# Tuning an antibody against an I36 peptidase inhibitor

The antibody Fv covers a patch of strands and loops, mixing charged and hydrophobic side chains, on a family I36 peptidase inhibitor from Actinomycetes. Every structure and binding outcome here is computed; none comes from an assay.

Target: MRSRTLSVAFGTAIMMGGAIFGAAPAQAAGCPADSLCLYNDTDYEGIEYDFRSRLGCITLNAVLNGQANDRASSLYNNTGLVQRLYQDYEEGGKYIKISPGQAYADLRSIGIWNADHSYAGVNTFNDRISSFCGSNS

Starting design: VH: QVQLQQSGSEMARPGASVKLPCKASGDSLTSSSIHWVKQRHGHGPEWIGNILYYSGTPNYAEKFKNKVTLTVDRSSRTVYMHLSRLTSEDSAVYYCTRYNSDDGIYYWGQGTSLTVSS VL: DILMTQTPLSLPVSLGDQASISCRSSQNILSSDGYYELEWYLQRPGQSPKLLIYKASDRFSGVPDRFSGSGSGTDFTLKISRVEAEDLGIYYCFQDYYNPLTFGGGTKLEIK

A model of the two together, with the target as the first chain:
């Protein structure tokens, strides 16, 4: 079951505290506990880059010889932290905000926030992620 | 720091089910991830799975998928591990641990000793 | 599954001896952010495991400096420079990078 189909994960989202939560996606079962997993293809396919949950920020160009930089097309936040994933290095530019347990099979349509924290609407964030930060809220 | 309180001993008969609590005290649990570990007497520990406290999203080791269900009760600040269709192989100490994202460290409860016997 | 192989299974010592415990993973456990996701625990009888070392080489707060961790790739070592009575028990290595998370089989540090 590699292609995106009608999945229980997308039909069973639970609204909690203003965030939308679904069941863990079956295609992302390899994502380790307490990890943010970025995938270079949609539907949690391709190369998986796993980042252990912790408070603080990572600039993708500074790790793995930049291999994960600007490559993510899907993601799974398998951490207890809110993850803000930015288009520019060092928490720069526009970002997406991913609640604990959220997964996105296709980053081409996702809610985007401006650097001033105003909502910028739905647009593509595919192949844009250059840094990310984990926080409690 | 967050403290995890587990029941000390539980007894059950083969074929029954049991629900083991892991109650947290202290600061916010919203970002917490609670892990469960089985340790049979004379054996090393085995990871069972974890649950994200806020979302209630569980992850299971394949070995335990059909034995264990993890749930969160936020009103009582308690994570439960449900064990079904008990056999003598389920007799063990069960630890809950909290993964702390601040330091990347697991903080362990004292364990619950489960005995399954006729 | 990642197999964590510890040697020796039993390590008899006299107090004051140096002790060395090996842990080998079946795959590399270097995370994408550059850390080895390997921990060392000591379990004394009737107690929960107590953290000694995390990220392969970092001592947990309050752990004496006679404990040191080292290694890279798939090969990791815990050393105790001078064994004291409180150090006796079973030592486990633990990897938390790949699901399922896995422990080594244990090394019992005991008096000769």
């Amino acid at each position: 079951m590699r292609s995106r189909t009608l999945s229980v994960a997308f039909g069973t989202a639970i609204m909690m505290g203003g965030a939308i939560f679904g069941a863990a996606p079956a295609q992302a079962a390899g994502c380790p506990a307490d990890s943010l997993c970025l995938y270079n293809d949609t539907d949690y396919e391709g190369i998986e880059y796993d980042f252990r949950s912790r408070l603080g920020c990572i600039t993708l160009n500074a790790v793995l010889n930049g291999q994960a930089n600007d490559r993510a097309s899907s993601l799974y936040n398998n951490t207890g932290l809110v993850q803000r994933l930015y288009q520019d290095y060092e928490e720069g530019g526009k970002y997406i905000k991913i609640s604990p347990g959220q997964a996105y099979a296709d980053l081409r349509s996702i809610g985007i926030w401006n650097a001033d924290h105003s909502y910028a609407g739905v647009n593509t964030f595919n192949d844009r992620i250059s840094s990310f930060c984990g926080s409690n809220s | 720091q967050v403290q995890l309180q587990q029941s000390g001993s539980e007894m059950a008969r083969p074929g029954a089910s049991v629900k083991l609590p892991c109650k947290a005290s202290g600061d916010s649990l919203t970002s917490s991830s609670i892990h469960w570990v089985k340790q049979r007497h004379g054996h090393g520990p085995e990871w069972i799975g974890n649950i994200l406290y806020y979302s209630g999203t569980p992850n299971y080791a394949e070995k335990f998928k059909n034995k264990v269900t993890l749930t969160v009760d936020r009103s009582s600040r308690t994570v439960y591990m449900h064990l079904s269709r008990l056999t003598s192989e389920d007799s063990a100490v069960y630890y809950c641990t909290r993964y702390n994202s601040d330091d990347g460290i697991y903080y362990w409860g004292q364990g619950t000793s489960l005995t399954v016997s006729s | 599954d990642i197999l964590m192989t510890q040697t020796p299974l039993s390590l008899p010592v006299s107090l004051g001896d140096q002790a060395s415990i090996s842990c080998r993973s079946s795959q590399n456990i270097l995370s994408s952010d550059g850390y080895y996701e390997l921990e060392w625990y000591l379990q004394r009888p009737g107690q929960s495991p107590k953290l000694l070392i995390y990220k392969a080489s970092d001592r947990f707060s309050g752990v004496p400096d006679r404990f040191s961790g080292s290694g890279s790739g798939t090969d990791f070592t815990l050393k105790i420079s001078r064994v004291e009575a409180e150090d006796l028990g079973i030592y486990y290595c633990f990897q938390d990078y790949y699901n399922p998370l896995t422990f080594g089989g244990g090394t019992k540090l005991e008096i000769k």

Numbering is sequential along each chain. HC and LC mark the antibody's heavy and light chains; unmarked residues are the target's. Each mutant is built on and compared with the incumbent, the best design so far.

## 1. LC E37Y

LC Glu37 rests against Arg52. Is the mutant predicted to be better, worse or tied?

Tied, so the starting design stays. Tyrosine also lies against Arg52, but HC Tyr99 and HC Tyr106 lose hydrogen bonds to that side chain, perhaps cancelling any benefit.

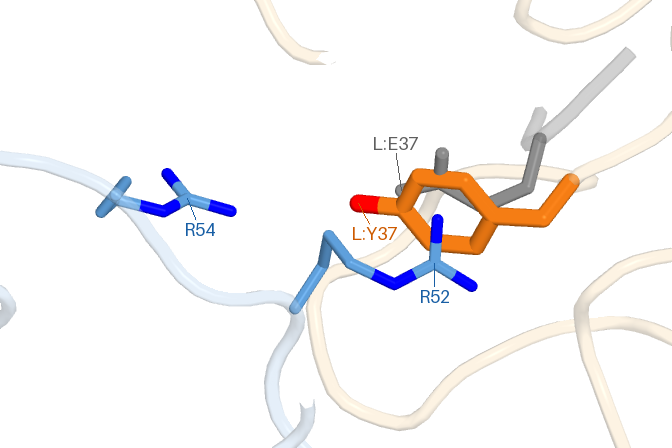
LC E37Y beside Arg52 and Arg54, with the old side chain gray, the new orange and target residues blue. Each close-up shows one of several predicted models, with close polar atoms joined by dashes; only those that persist from model to model count as bonds in the text.

## 2. HC Y106N and LC D33N/N99R

HC Tyr106 hydrogen-bonds to Arg52. LC Asp33 pairs with Arg54 and touches Ile58, while LC Asn99 bonds to the Cys31 and Ala33 backbone. Should this count as a predicted gain in binding?

No, it loses heavily. No reliable binding arrangement emerges, so contacts cannot assign blame.

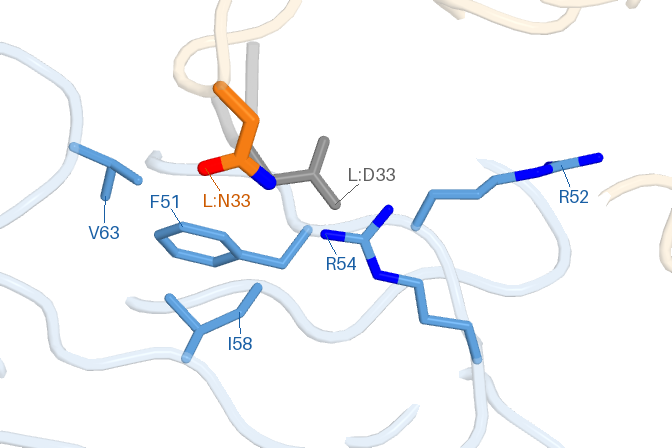
LC D33N, overlaid on the earlier pose, near Phe51, Arg52 and Arg54.

## 3. HC S31G and LC D96E/Y97R

HC Ser31 hydrogen-bonds to Asn136, LC Asp96 forms a salt bridge with Arg52, and LC Tyr97 leans on Asp50. Is predicted affinity enhanced?

Yes, and all three swaps carry forward. Glycine reaches Asn136 through its backbone, glutamate keeps the Arg52 bridge, and arginine adds one with Asp50. Better charge matching is plausible, though the swaps share the credit.

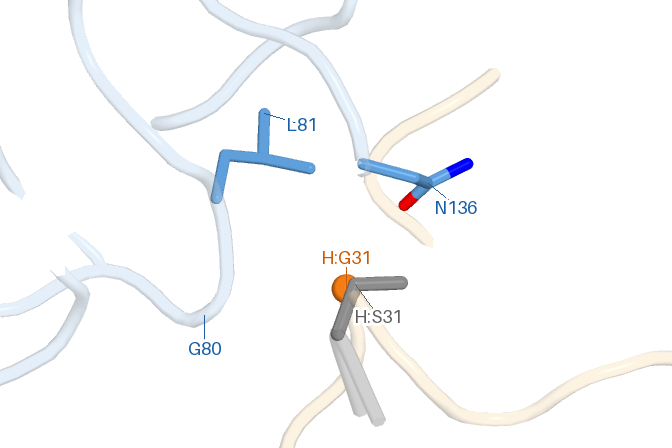
HC S31G near Gly80, Leu81 and Asn136.

## 4. LC E37Y

LC Glu37 still sits against Arg52, now in a changed setting. Is the computed result better, worse or a tie?

Better, and this becomes the incumbent. Tyrosine keeps the Arg52 contact, while LC Ser31 and LC Ser32 gain hydrogen bonds to Asp50. The swap tied earlier, so its value apparently depends on the surrounding residues.

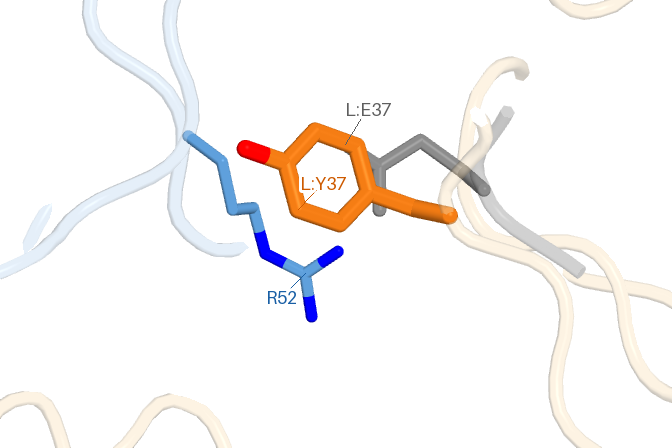
LC E37Y beside Arg52.

## 5. HC D102L and LC E96D/N99R

HC Asp102 touches Leu55, LC Glu96 pairs with Arg52, and LC Asn99 holds the Cys31 and Ala33 backbone. Does the mutant gain binding in the prediction?

No, it loses a great deal. The Leu55 contact and Arg52 bridge survive, but LC Arg99 bonds to the Ala29 backbone instead. Both mutants containing it fare badly, suggesting that compact asparagine fits this loop better, though neither isolates the swap.

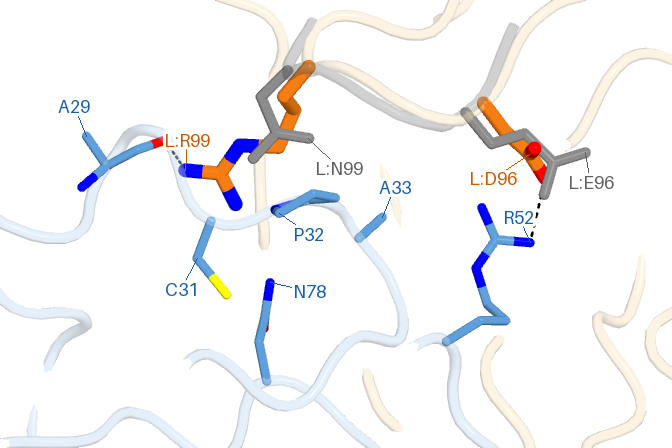
LC E96D/N99R near Ala29, Cys31, Ala33 and Arg52.

## 6. HC S101N and LC D33M/R97N

HC Ser101 bonds to Ser53 and Leu55, LC Asp33 to the Arg52 backbone, and LC Arg97 bridges Glu48 and Asp50. Is modelled affinity higher than the incumbent's?

No, it is comparable, and the incumbent stays. HC Asn101 keeps serine's bonds and adds one to Arg54, while methionine meets Phe51 and Ile58. These gains may offset the salt bridges that LC Asn97 cannot make.

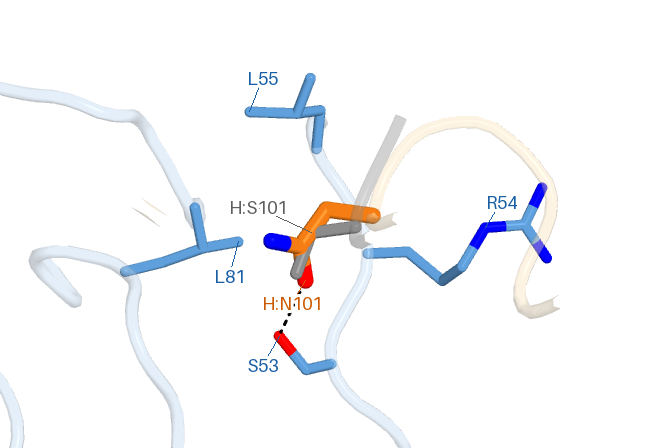
HC S101N among Ser53, Arg54, Leu55 and Leu81.

## 7. HC S55G/D102L and LC D33I

HC Ser55 touches Pro100, HC Asp102 touches Leu55, and LC Asp33 bonds to the Arg52 backbone. Better, worse or tied, as predicted?

Worse. Glycine only grazes Pro100, leucine moves to Leu81, and isoleucine meets Phe51. LC Ser31 and LC Ser32 lose bonds to Asp50, which the hydrophobic contacts seemingly fail to repay.

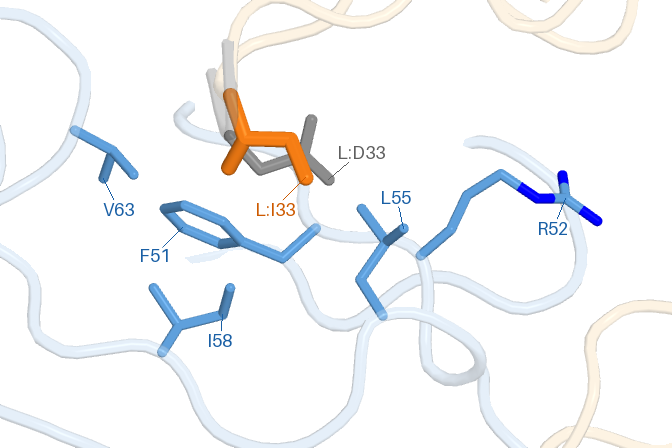
LC D33I near Phe51, Arg52 and Ile58.

## 8. LC R97Y

LC Arg97 forms salt bridges with Glu48 and Asp50. Is restoring tyrosine expected to gain binding?

No, it loses binding. Tyrosine engages Arg2 instead, and LC Ser32 sheds bonds to Asp50. This lone swap suggests that positive charge suits the acidic pair, although asparagine was tolerated alongside other changes.

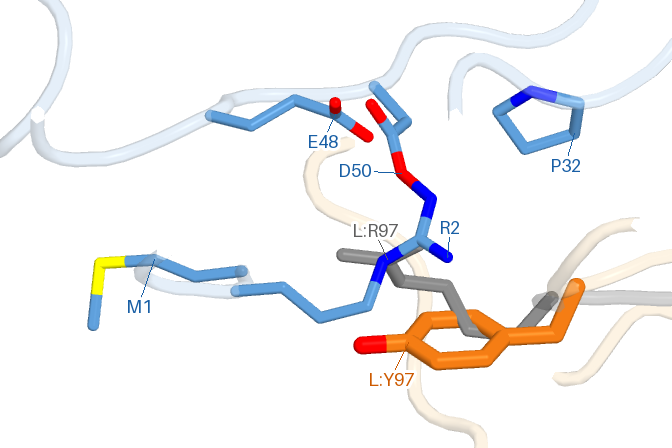
LC R97Y with Arg2, Glu48 and Asp50.

## 9. HC G31S/H35K and LC L101G

HC Gly31 brushes Gly80, Leu81 and Asn136, HC His35 hydrogen-bonds to Asp34, and LC Leu101 skims Ala33. Does computed affinity rise?

No, it falls. Serine bonds to Asn136, but neither lysine nor the new glycine holds a lasting contact. Losing histidine's bond may matter, as may LC Glu96 now lying near the like-charged Asp34.

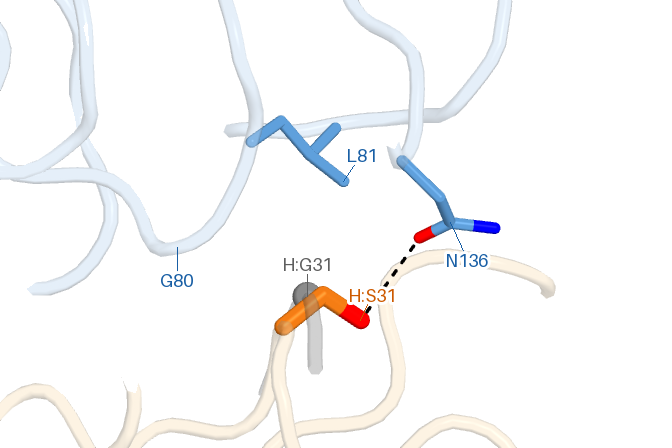
HC G31S near Gly80, Leu81 and Asn136.

## 10. HC D103E

HC Asp103 has no persistent contact with the target. Where does the prediction place this mutant: ahead, behind or level?

Level, leaving the incumbent in place. Glutamate just reaches Arg54, probably changing little because it keeps the charge and forms no salt bridge.

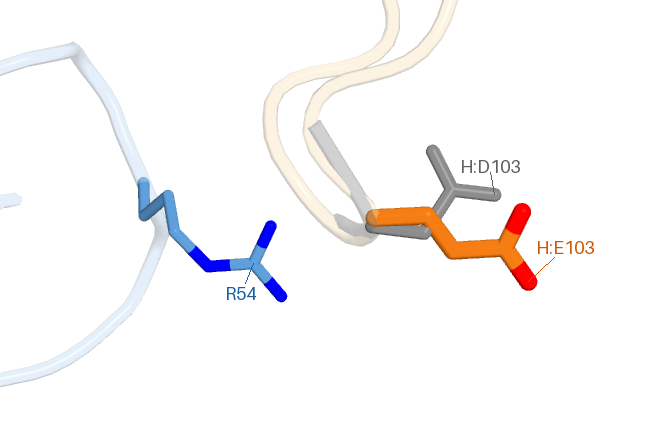
HC D103E near Arg54.

## 11. HC D103R

The same loosely placed HC Asp103 now becomes arginine. Is this a predicted gain?

No, a large loss, with no dependable model of the complex. Since both acids are tolerated, repulsion from nearby Arg54 is a reasonable guess.

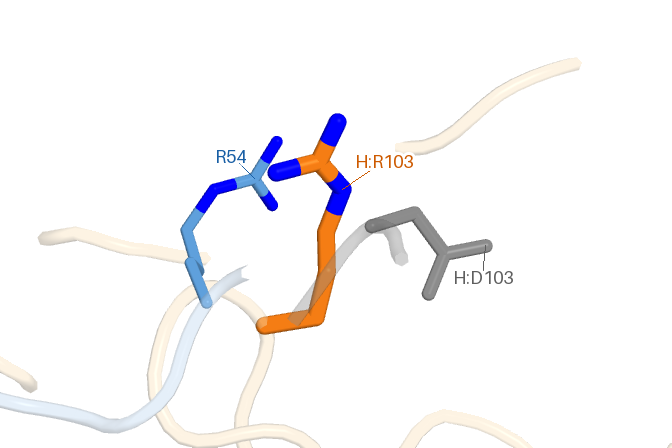
HC D103R, overlaid on the earlier pose, near Arg54.

## 12. LC D33H

LC Asp33 hydrogen-bonds to the Arg52 backbone. Does histidine enhance expected affinity?

No, it diminishes it sharply. Histidine bonds to the Asp50 backbone and contacts Phe51 and Leu64, but the antibody repositions, and HC Leu52 and HC Asn59 release Asn78. The rigid ring may fit poorly where flexible methionine was accommodated.

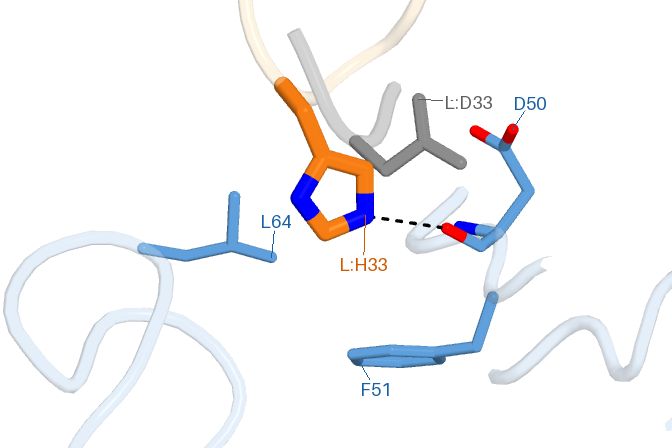
LC D33H near Asp50, Phe51 and Leu64, with the old binder overlaid on the new pose.

## 13. HC S101I and LC S32R/D33S

HC Ser101 bonds to Ser53 and Leu55, LC Ser32 grips Asp50 through side chain and backbone, and LC Asp33 bonds to the Arg52 backbone. Is the modelled outcome better, worse or tied?

Far worse. Isoleucine touches Leu55 and Leu81 without hydrogen bonding, arginine moves to Ile47 and Tyr49, and LC Ser33 takes the Asp50 backbone. The antibody slips and loses Asn78, probably because small polar anchors are gone.

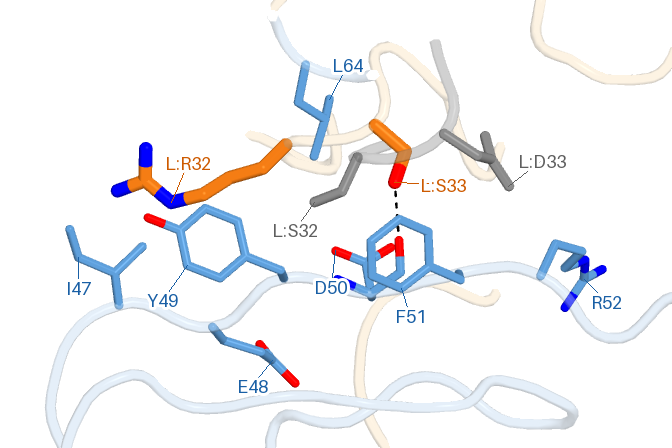
LC S32R/D33S near Ile47, Tyr49, Asp50 and Arg52.

## 14. LC Y37R

LC Tyr37 lies against Arg52. Does arginine gain binding by computation?

No, the effect is neutral, and tyrosine stays. Arginine bonds to Ser35 and pairs with Asp50, but also crowds the positive Arg52, so attraction and repulsion may balance.

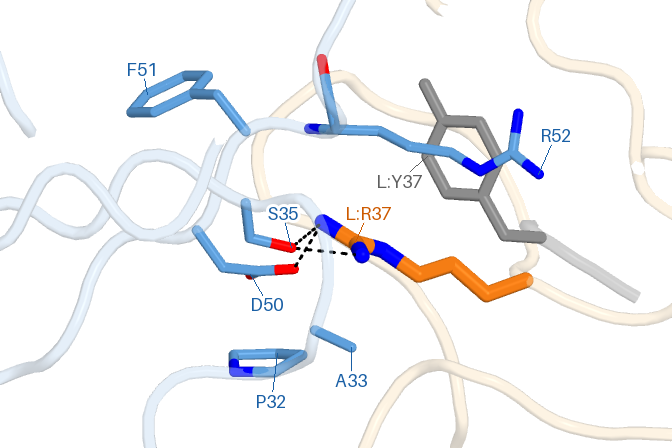
LC Y37R among Ser35, Asp50 and Arg52.

## 15. LC Y37E/E96S/R97Y

LC Tyr37 and LC Glu96 flank Arg52, while LC Arg97 bridges Glu48 and Asp50. Does predicted affinity exceed the incumbent's?

No, it drops steeply. LC Glu37 takes over the Arg52 bridge, serine hydrogen-bonds to Arg52, and tyrosine bonds to Asp50 and Ala33. Losing the bridges to the acidic pair and the HC contacts with Asn78 likely outweighs this.

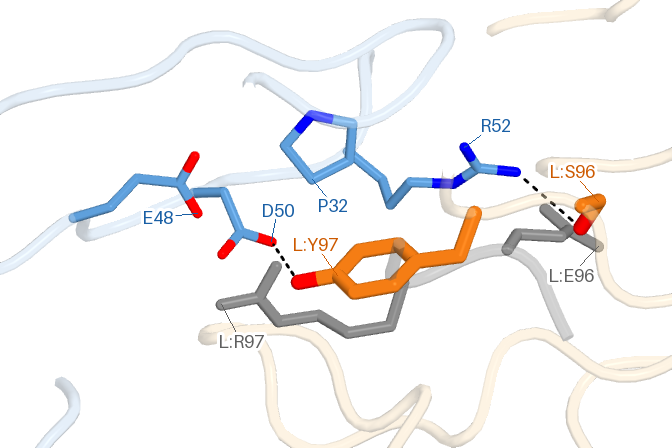
LC E96S/R97Y near Pro32, Glu48, Asp50 and Arg52.

## What does this target want?

The best design is mutant 4, carrying HC S31G and LC E37Y/D96E/Y97R. Its predicted binding is far better than the starting design's, with moderate confidence in the interface.

Final design: VH: QVQLQQSGSEMARPGASVKLPCKASGDSLTGSSIHWVKQRHGHGPEWIGNILYYSGTPNYAEKFKNKVTLTVDRSSRTVYMHLSRLTSEDSAVYYCTRYNSDDGIYYWGQGTSLTVSS VL: DILMTQTPLSLPVSLGDQASISCRSSQNILSSDGYYYLEWYLQRPGQSPKLLIYKASDRFSGVPDRFSGSGSGTDFTLKISRVEAEDLGIYYCFQERYNPLTFGGGTKLEIK

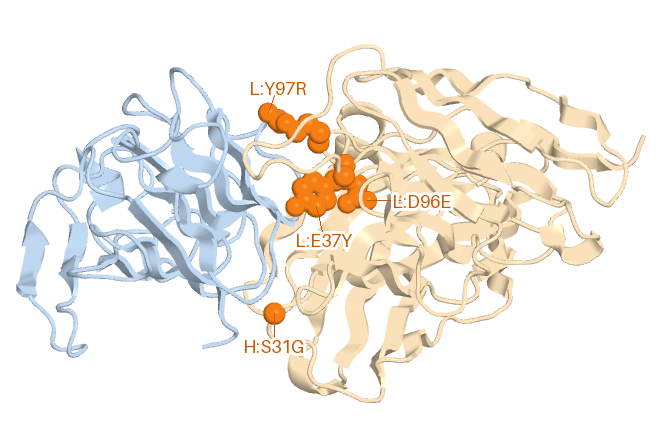
The final complex, with target pale blue, binder pale orange and changed side chains as orange spheres.

The predictions favor matching the charges along the Glu48–Arg52 strand: arginine at LC 97 for Glu48 and Asp50, and glutamate at LC 96 for Arg52. With these present, tyrosine or arginine serves at LC 37.

They also favor keeping the polar anchors: LC Ser31 and LC Ser32 on Asp50, LC Asp33 on the Arg52 backbone, HC His35 on Asp34, HC Asn59 on Asn78, LC Asn99 on the Cys31–Ala33 loop, and serine or possibly asparagine at HC 101.

Avoid arginine at HC 103 and histidine at LC 33. On weaker evidence from combined swaps, also avoid arginine at LC 32 or LC 99, and trading polar anchors for hydrophobic bulk.